This note concerns the SUF system NifU family Fe-S cluster assembly protein from Lewinellaceae, which may be shown here as a single domain.

Target sequence: MDQEELNKLYDDSILQENRQPYHYGKMPDADLTLEAYNPICGDQFKLFLYTDEDSIKTAYFHGYGCAVSKASTSVLTRELEGCTIEEAKAKCRDFLNWLSEGEGAKVNAPNSWESFAAVRDFPGRLSCAQLAWETIAKEL

Starting binder sequence, a minibinder of 89 residues: MYELEFDLSEYGLTIDDLQDLIGELFGVLVQNEFYDEDDDDDDGLYVVFYEGIDKSTGRFMSLQVIYRGDRVRVKSRNAEDLERIKRRL

The two are predicted to dock like this:
Amino acid sequence: MDQEELNKLYDDSILQENRQPYHYGKMPDADLTLEAYNPICGDQFKLFLYTDEDSIKTAYFHGYGCAVSKASTSVLTRELEGCTIEEAKAKCRDFLNWLSEGEGAKVNAPNSWESFAAVRDFPGRLSCAQLAWETIAKEL
Amino acid sequence: MYELEFDLSEYGLTIDDLQDLIGELFGVLVQNEFYDEDDDDDDGLYVVFYEGIDKSTGRFMSLQVIYRGDRVRVKSRNAEDLERIKRRL
């Protein structure tokens, strides 16, 4: 990866989400806490979910990682709110499929995912973008 | 990930000294920082991410430097980068 490629990966949208993350904070009284950890890059985030029945009402996250993983987790945290548990898991599977399959993906992606399309050109950063979404899909 | 672990006091270093050393070895890097005073460990948690193009090699480099009080852990996907740091301690 050279400097030109690095600048394409860390575009303004990724950097903005990293600087102003959605609902960034520790919430020890949350109904569910999930831990996302990537031993390859060392990224570590916790997701704190407040639930009512089978619905996620409010989500927070806290932790550390590269700018891509923090931005991706921030977008996920925002998108979890209002989902049922099953809708959240399905959304995360859709994101993972959309990201891994590229232009041929059959998933109807919202605009909020578009900034992560560039990650497809940087395989070493793909796991950073997927981390929190994989955690929800597998563990929630 | 490869890891280098030591106490700052063993080498007479401050956090600023180690940050200056890393800057000298690798050049200007994109950084991300994380600080948590309320971490369950007694000493809190401070993490600095170094990412960018190593001016000496022209290659991408990435370091995660974790401080818990005097204790330092440096993590990298590249063991040679850790050896370069270790030789300078």

All structures and effects described below were computed from predicted models of the complex and its interface; none was measured in an experiment.

### Candidate 1: F34->W

The first parent was the starting design. Its F34, on the second strand of the binder, lay against H62, G63 and Y64 of the target. The mutation replaced this aromatic side chain with a larger one.

Candidate 1 was predicted to bind more weakly, and the parent was kept. The model no longer placed the two proteins together reliably, so no contacts can be assigned to W34. Tryptophan is also flat and aromatic, so its extra bulk is the likelier difficulty, though this is only an inference.

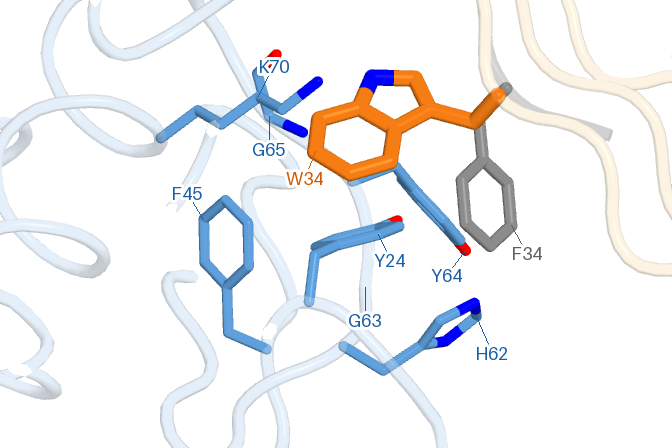
Close-up of F34->W, with the old side chain in gray, the new one in orange and target residues, including H62, G63 and Y64, in blue. In every panel, a dashed line is a polar contact in that particular model; the text counts only contacts that most of the models share.

### Candidate 2: D39->S and E51->T

Two binder positions changed together. D39, in a loop, only just reached target K26. E51, on the third strand, was much more engaged: it hydrogen-bonded to Y10 of the target, lay against Y10 and C66, and formed a salt bridge with R125.

The pair was predicted to be very harmful, so the parent did not change. No dependable arrangement of the complex remained from which to read the new contacts. Threonine is uncharged and cannot form a salt bridge with R125, which may account for much of the loss, but the two mutations were not separated here.

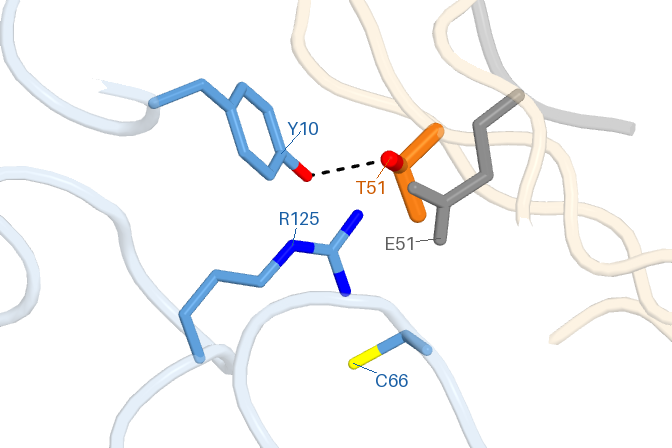
Close-up of E51->T beside target residues Y10, C66 and R125.

### Candidate 3: I53->R

I53 sits on the third strand of the binder, where it made nonpolar contact with target Q3. The mutation exchanged a compact, greasy side chain for a long, positively charged one.

Predicted affinity decreased, and the parent stayed in place. The modelled complex was too uncertain to show where R53 would go. One plausible reason is the cost of bringing a charge to a spot that had held a nonpolar side chain, with target L6 nearby.

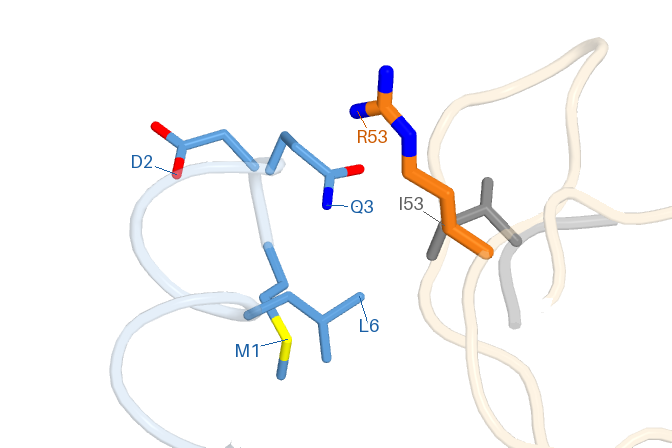
Close-up of I53->R with target residues M1, D2, Q3 and L6.

### Candidate 4: E51->L

This candidate changed E51 alone. In the parent, that side chain still had its hydrogen bond to target Y10, its contacts with Y10 and C66, and its salt bridge with R125. Leucine is of broadly similar size but has no charge or polar group.

The mutation was predicted to be severely harmful, and the parent was retained. Again, the model gave no trustworthy placement for the new side chain. Leucine can neither hydrogen-bond through its side chain nor pair with the positive charge of R125, so the loss of those interactions is a reasonable explanation.

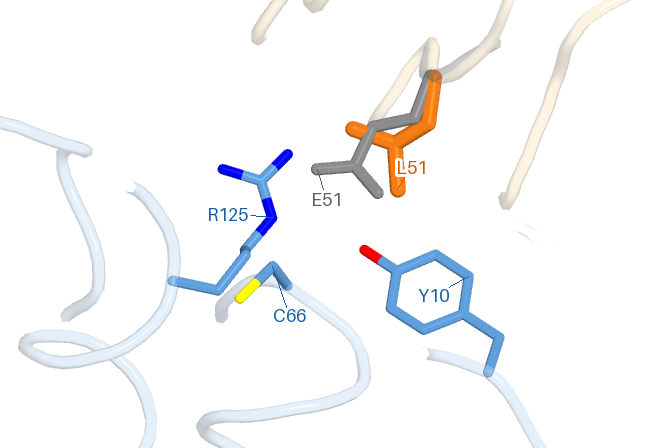
Close-up of E51->L, with the variant laid onto the earlier design's pose, near target residues Y10, C66 and R125.

### Candidate 5: I53->L

Position 53 was revisited, this time with a mutation from one nonpolar side chain to another. The parent's I53 touched target Q3.

The change was predicted to be harmless, with binding about as strong as before, and the parent was not replaced. L53 kept the contact with Q3 and added one with L6. Isoleucine and leucine are similar in size and polarity, which probably explains why the swap was tolerated. The added contact brought no clear predicted benefit.

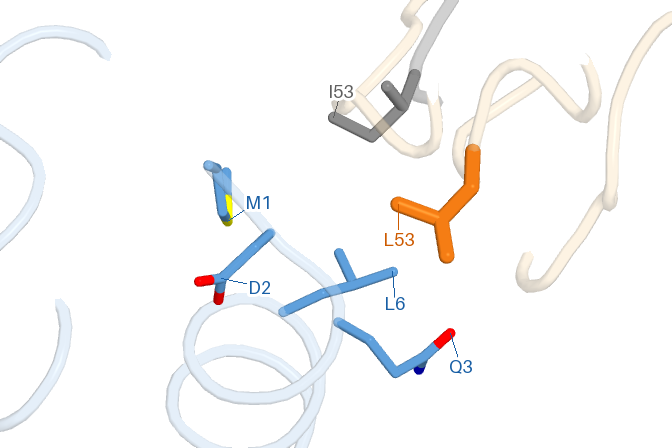
Close-up of I53->L with target residues M1, D2, Q3 and L6.

### Candidate 6: G58->N

G58, on the fourth strand of the binder, had no lasting contact with the target. Asparagine gave this position a polar side chain.

Predicted affinity was essentially unchanged, so the parent carried on. N58 came only marginally within reach of target D2. So slight a contact would be expected to matter little, in line with the neutral result.

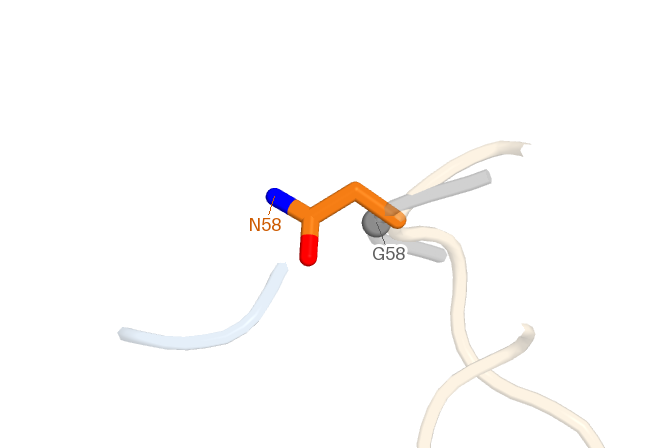
Close-up of G58->N, with the old binder laid onto the new pose and no target residue close enough to be drawn.

### Candidate 7: D36->H, E51->R and Q64->I

Three mutations arrived at once. D36, on the second strand, formed a salt bridge with target K26. E51 held its hydrogen bond to Y10 and its salt bridge with R125, while also contacting Y10 and C66. Q64, on the fourth strand, had only marginal contact with C41, G42 and Y64.

Together they were predicted to weaken binding greatly, and the parent remained. The model offered no reliable pose, so the replacements cannot be assigned contacts. Arginine at position 51 would place a positive charge near the positively charged R125, a likely source of repulsion. The share due to each mutation is unknown.

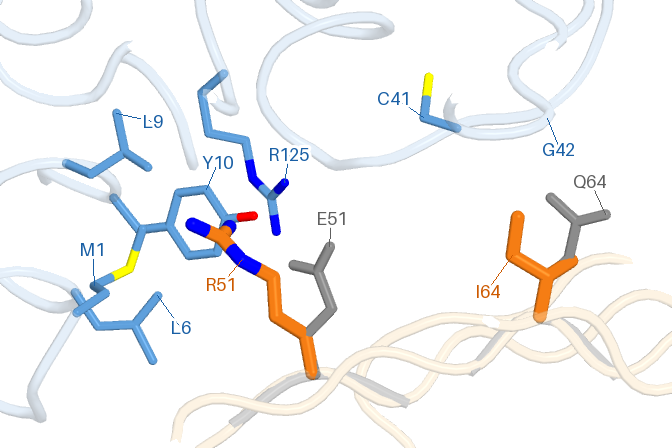
Close-up of E51->R and Q64->I, with the variant laid onto the earlier design's pose, near target residues including Y10, C41, G42 and R125.

### Candidate 8: I85->V

I85 lies on the second helix of the binder and had no steady contact with the target. Valine is slightly smaller but equally nonpolar.

The mutation was predicted to be helpful, and candidate 8 became the new parent. V85 made no steady target contact either. The interface contacts therefore do not explain the gain; an effect within the binder itself is possible but was not shown.

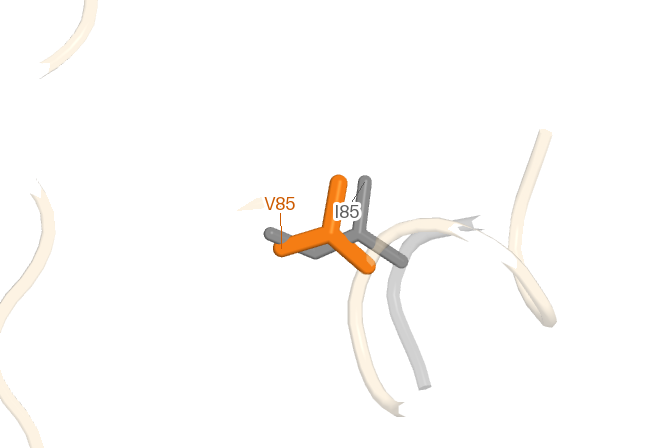
Close-up of I85->V, with the old binder laid onto the new pose and no target residue close enough to be drawn.

### Candidate 9: F34->Y

With V85 now in the parent, position 34 was changed again. F34 still lay against H62, G63 and Y64 of the target. Tyrosine keeps the aromatic ring and adds a hydroxyl group.

This candidate was predicted to bind more weakly, so the parent stayed as it was. Y34 nevertheless touched the same three target residues, and the binder's L29 gained a contact with target Y10. These contacts give no clear reason for the decline.

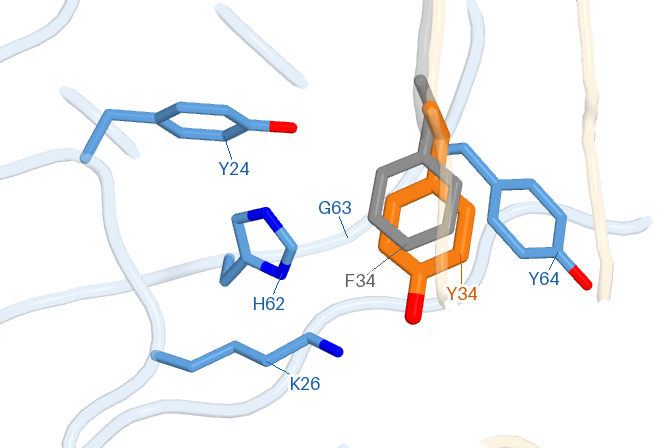
Close-up of F34->Y with target residues Y24, K26, H62, G63 and Y64.

### Candidate 10: N32->T and F34->Y

The mutation from candidate 9 returned with a second one beside it on the same strand. In the parent, N32 hydrogen-bonded to target N18, and F34 contacted H62, G63 and Y64.

The pair was predicted to be helpful, and candidate 10 became the parent. T32 had only light contact with N18, G65, A67 and K70. Y34 now lay against Y24, G63, Y64, G65 and K70, and its side chain hydrogen-bonded to the backbone of G65. Elsewhere, the binder's V28 reached L6 and its L45 reached Y64. Tyrosine's ability to combine aromatic contact with a hydrogen bond may have contributed. Since F34->Y alone was harmful, the benefit depended on T32 being present too.

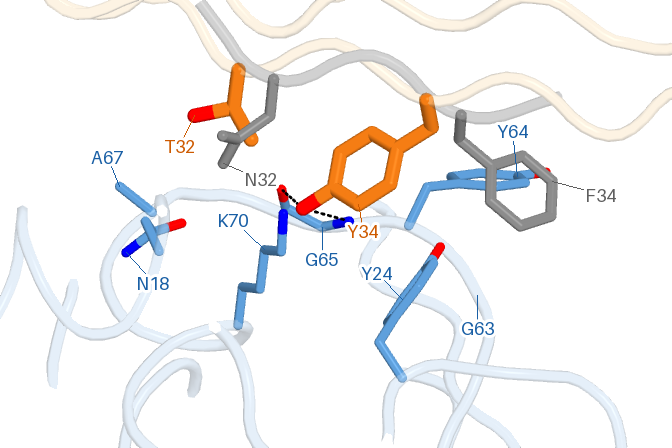
Close-up of F34->Y and N32->T with target residues including N18, Y24, G65 and K70.

### Candidate 11: D38->E and E51->L

D38, in a binder loop, had slight contact with target K26. E51 had its earlier interactions with Y10, C66 and R125, and in this parent it also hydrogen-bonded to the backbone of A67.

The result was a large predicted loss of affinity, and the parent was kept. No new contacts could be read with confidence. D38->E preserves the negative charge, whereas E51->L removes one. As E51->L was also very harmful by itself in an earlier parent, it probably accounts for much of the damage here.

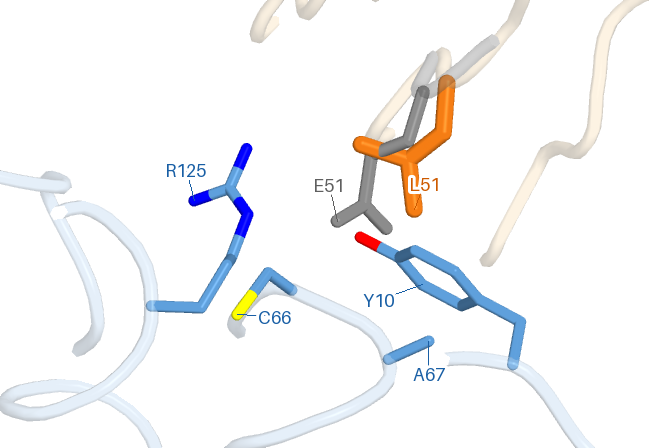
Close-up of E51->L, with the variant laid onto the earlier design's pose, near target residues Y10, C66, A67 and R125.

### Candidate 12: T32->E and G52->L

T32 had light contact with N18, G65, A67 and K70 of the target. G52, on the third strand of the binder, only grazed L6. The mutations introduced a negative charge at one position and a bulky nonpolar side chain at the other.

Binding was predicted to be far weaker, leaving the parent unchanged. The complex had no dependable modelled pose. A negative charge near K70 might have seemed favorable, so simple charge matching does not explain the result, and the two mutations cannot be told apart.

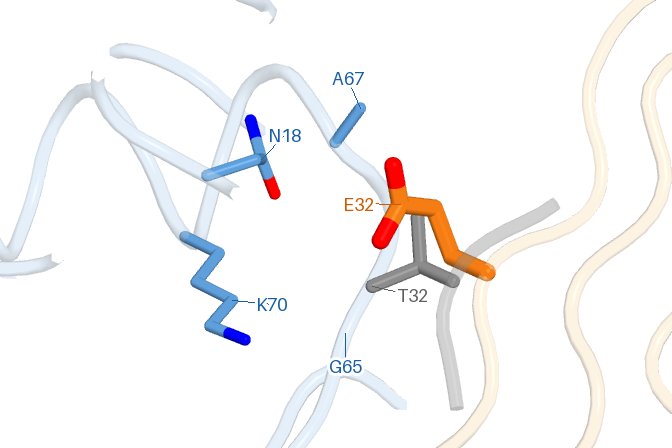
Close-up of T32->E with target residues N18, G65, A67 and K70.

### Candidate 13: Y34->H, F60->W and R77->V

Y34 contacted Y24, G63, Y64, G65 and K70 and hydrogen-bonded to the backbone of G65. F60, on the fourth strand, lay against M1, L6 and R125, and its backbone hydrogen-bonded to that of M1. R77, in a loop, rested on I40.

The combination was predicted to be harmful, so the parent was not replaced. H34 kept the hydrogen bond but lost contact with Y24. W60 touched M1, L6 and Y10, but no longer R125, and V77 had no steady target contact. The backbone of the binder's E33 gained a hydrogen bond to K70. Valine's shorter side chain may explain the lost contact with I40, but the overall decline cannot be assigned to one mutation.

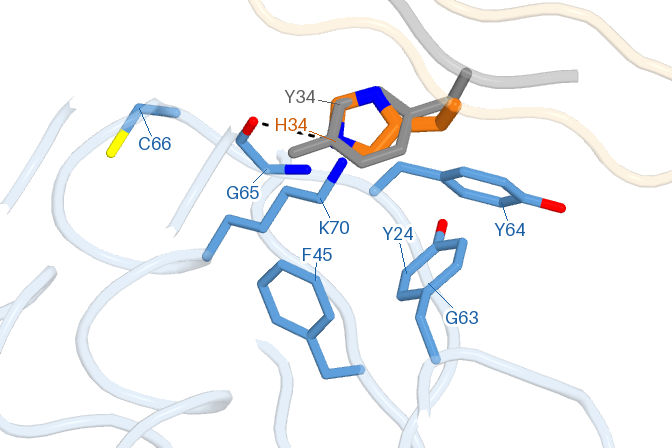
Close-up of Y34->H with target residues including Y24, G63, Y64, G65 and K70.

### Candidate 14: D36->S

In the parent, D36 paired with target K26 through a salt bridge and also lay against H62. Serine is smaller and uncharged.

Predicted affinity decreased, and the parent was retained. S36 had only faint contact with K26 and Y64. Losing the attraction between opposite charges is the likely reason.

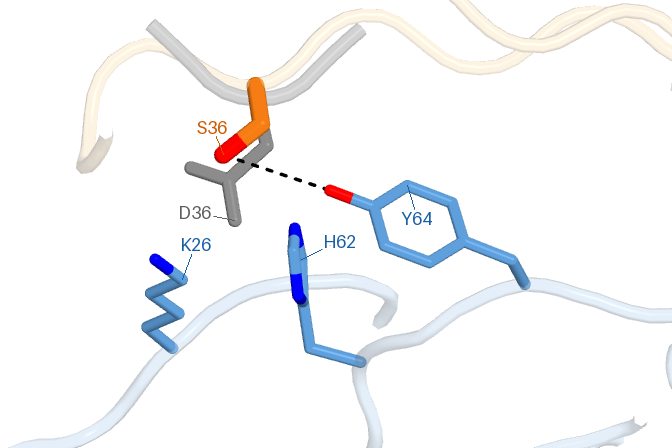
Close-up of D36->S with target residues K26, H62 and Y64.

### Candidate 15: V47->R

V47, on the third strand of the binder, made nonpolar contact with target Y64. The mutation substituted a long, positively charged side chain.

It was predicted to be harmless, with no meaningful gain, so the parent stayed. R47 still lay against Y64. The binder's V30 gained a contact with L15, while L45 lost its contact with Y64. Arginine's long side chain can still pack against an aromatic ring, which may be why the change was tolerated.

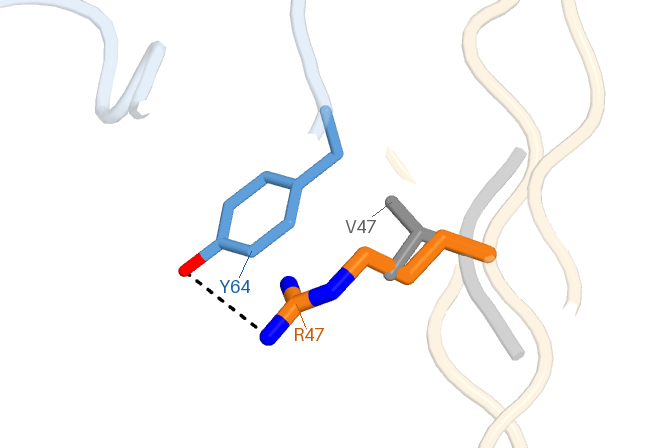
Close-up of V47->R with target residue Y64.

### Candidate 16: L25->V, V30->I and S62->A

L25, on the first helix of the binder, had no steady target contact. V30, on the second strand, lay against Y10, and S62, on the fourth, had slight contact with R125.

These mutations were together predicted to be helpful, and candidate 16 replaced the parent. V25 remained without steady contact, I30 still lay against Y10, and A62 still only brushed R125. Elsewhere, the binder's I53 reached M1, F60 reached F122, and the backbone of G58 hydrogen-bonded to that of M1. Against this, V28 lost L6, V47 lost Y64 and E51 lost C66. Isoleucine offers more nonpolar surface than valine, which may have helped, but the three effects were not separated.

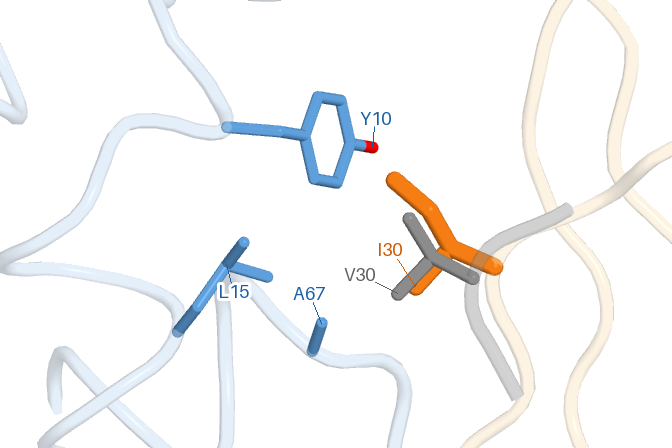
Close-up of V30->I with target residues Y10, L15 and A67.

### The best design

Candidate 16 was the best design overall. It carries L25->V, V30->I, N32->T, F34->Y, S62->A and I85->V, and is predicted to bind far more tightly than the starting design.

Final binder sequence: MYELEFDLSEYGLTIDDLQDLIGEVFGVLIQTEYYDEDDDDDDGLYVVFYEGIDKSTGRFMALQVIYRGDRVRVKSRNAEDLERVKRRL

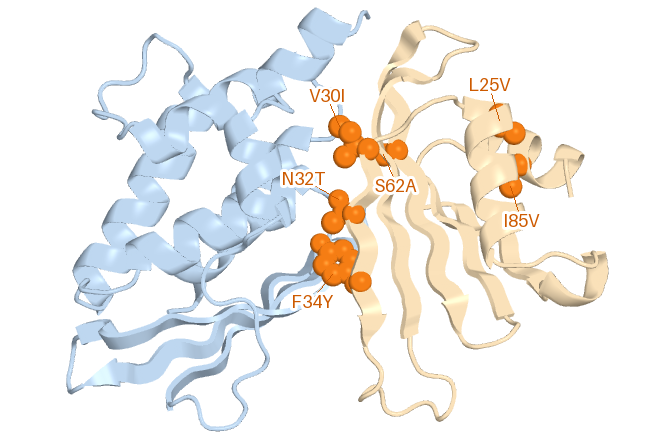
The whole final complex, with the target in pale blue, the binder in pale orange and the side chains that differ from the start shown as orange spheres.

### What this target wants from a binder

The predictions most clearly favor a glutamate at binder position 51, facing target Y10, R125 and the backbone of A67. Leucine alone was very harmful there, and threonine and arginine appeared only in mixed candidates that also failed badly. At position 36, a negative charge suits K26; serine was worse.

Position 34 favors an aromatic side chain, but its neighbor matters: tyrosine helped only alongside T32, and tryptophan was harmful in the starting design. Position 53 favors a nonpolar side chain near M1 and L6, since leucine was tolerated and arginine was not. Position 30 can present a nonpolar side chain to Y10, though the benefit of isoleucine over valine remains unproven. F60 contributes aromatic contact near M1, L6 and R125, but its replacement was tested only in a mixture.

Position 47 is more forgiving. The main things to avoid are losing the negative charges at 51 and 36, and placing a positive charge at 53. The gain from I85->V is a reminder that residues away from the interface can also matter.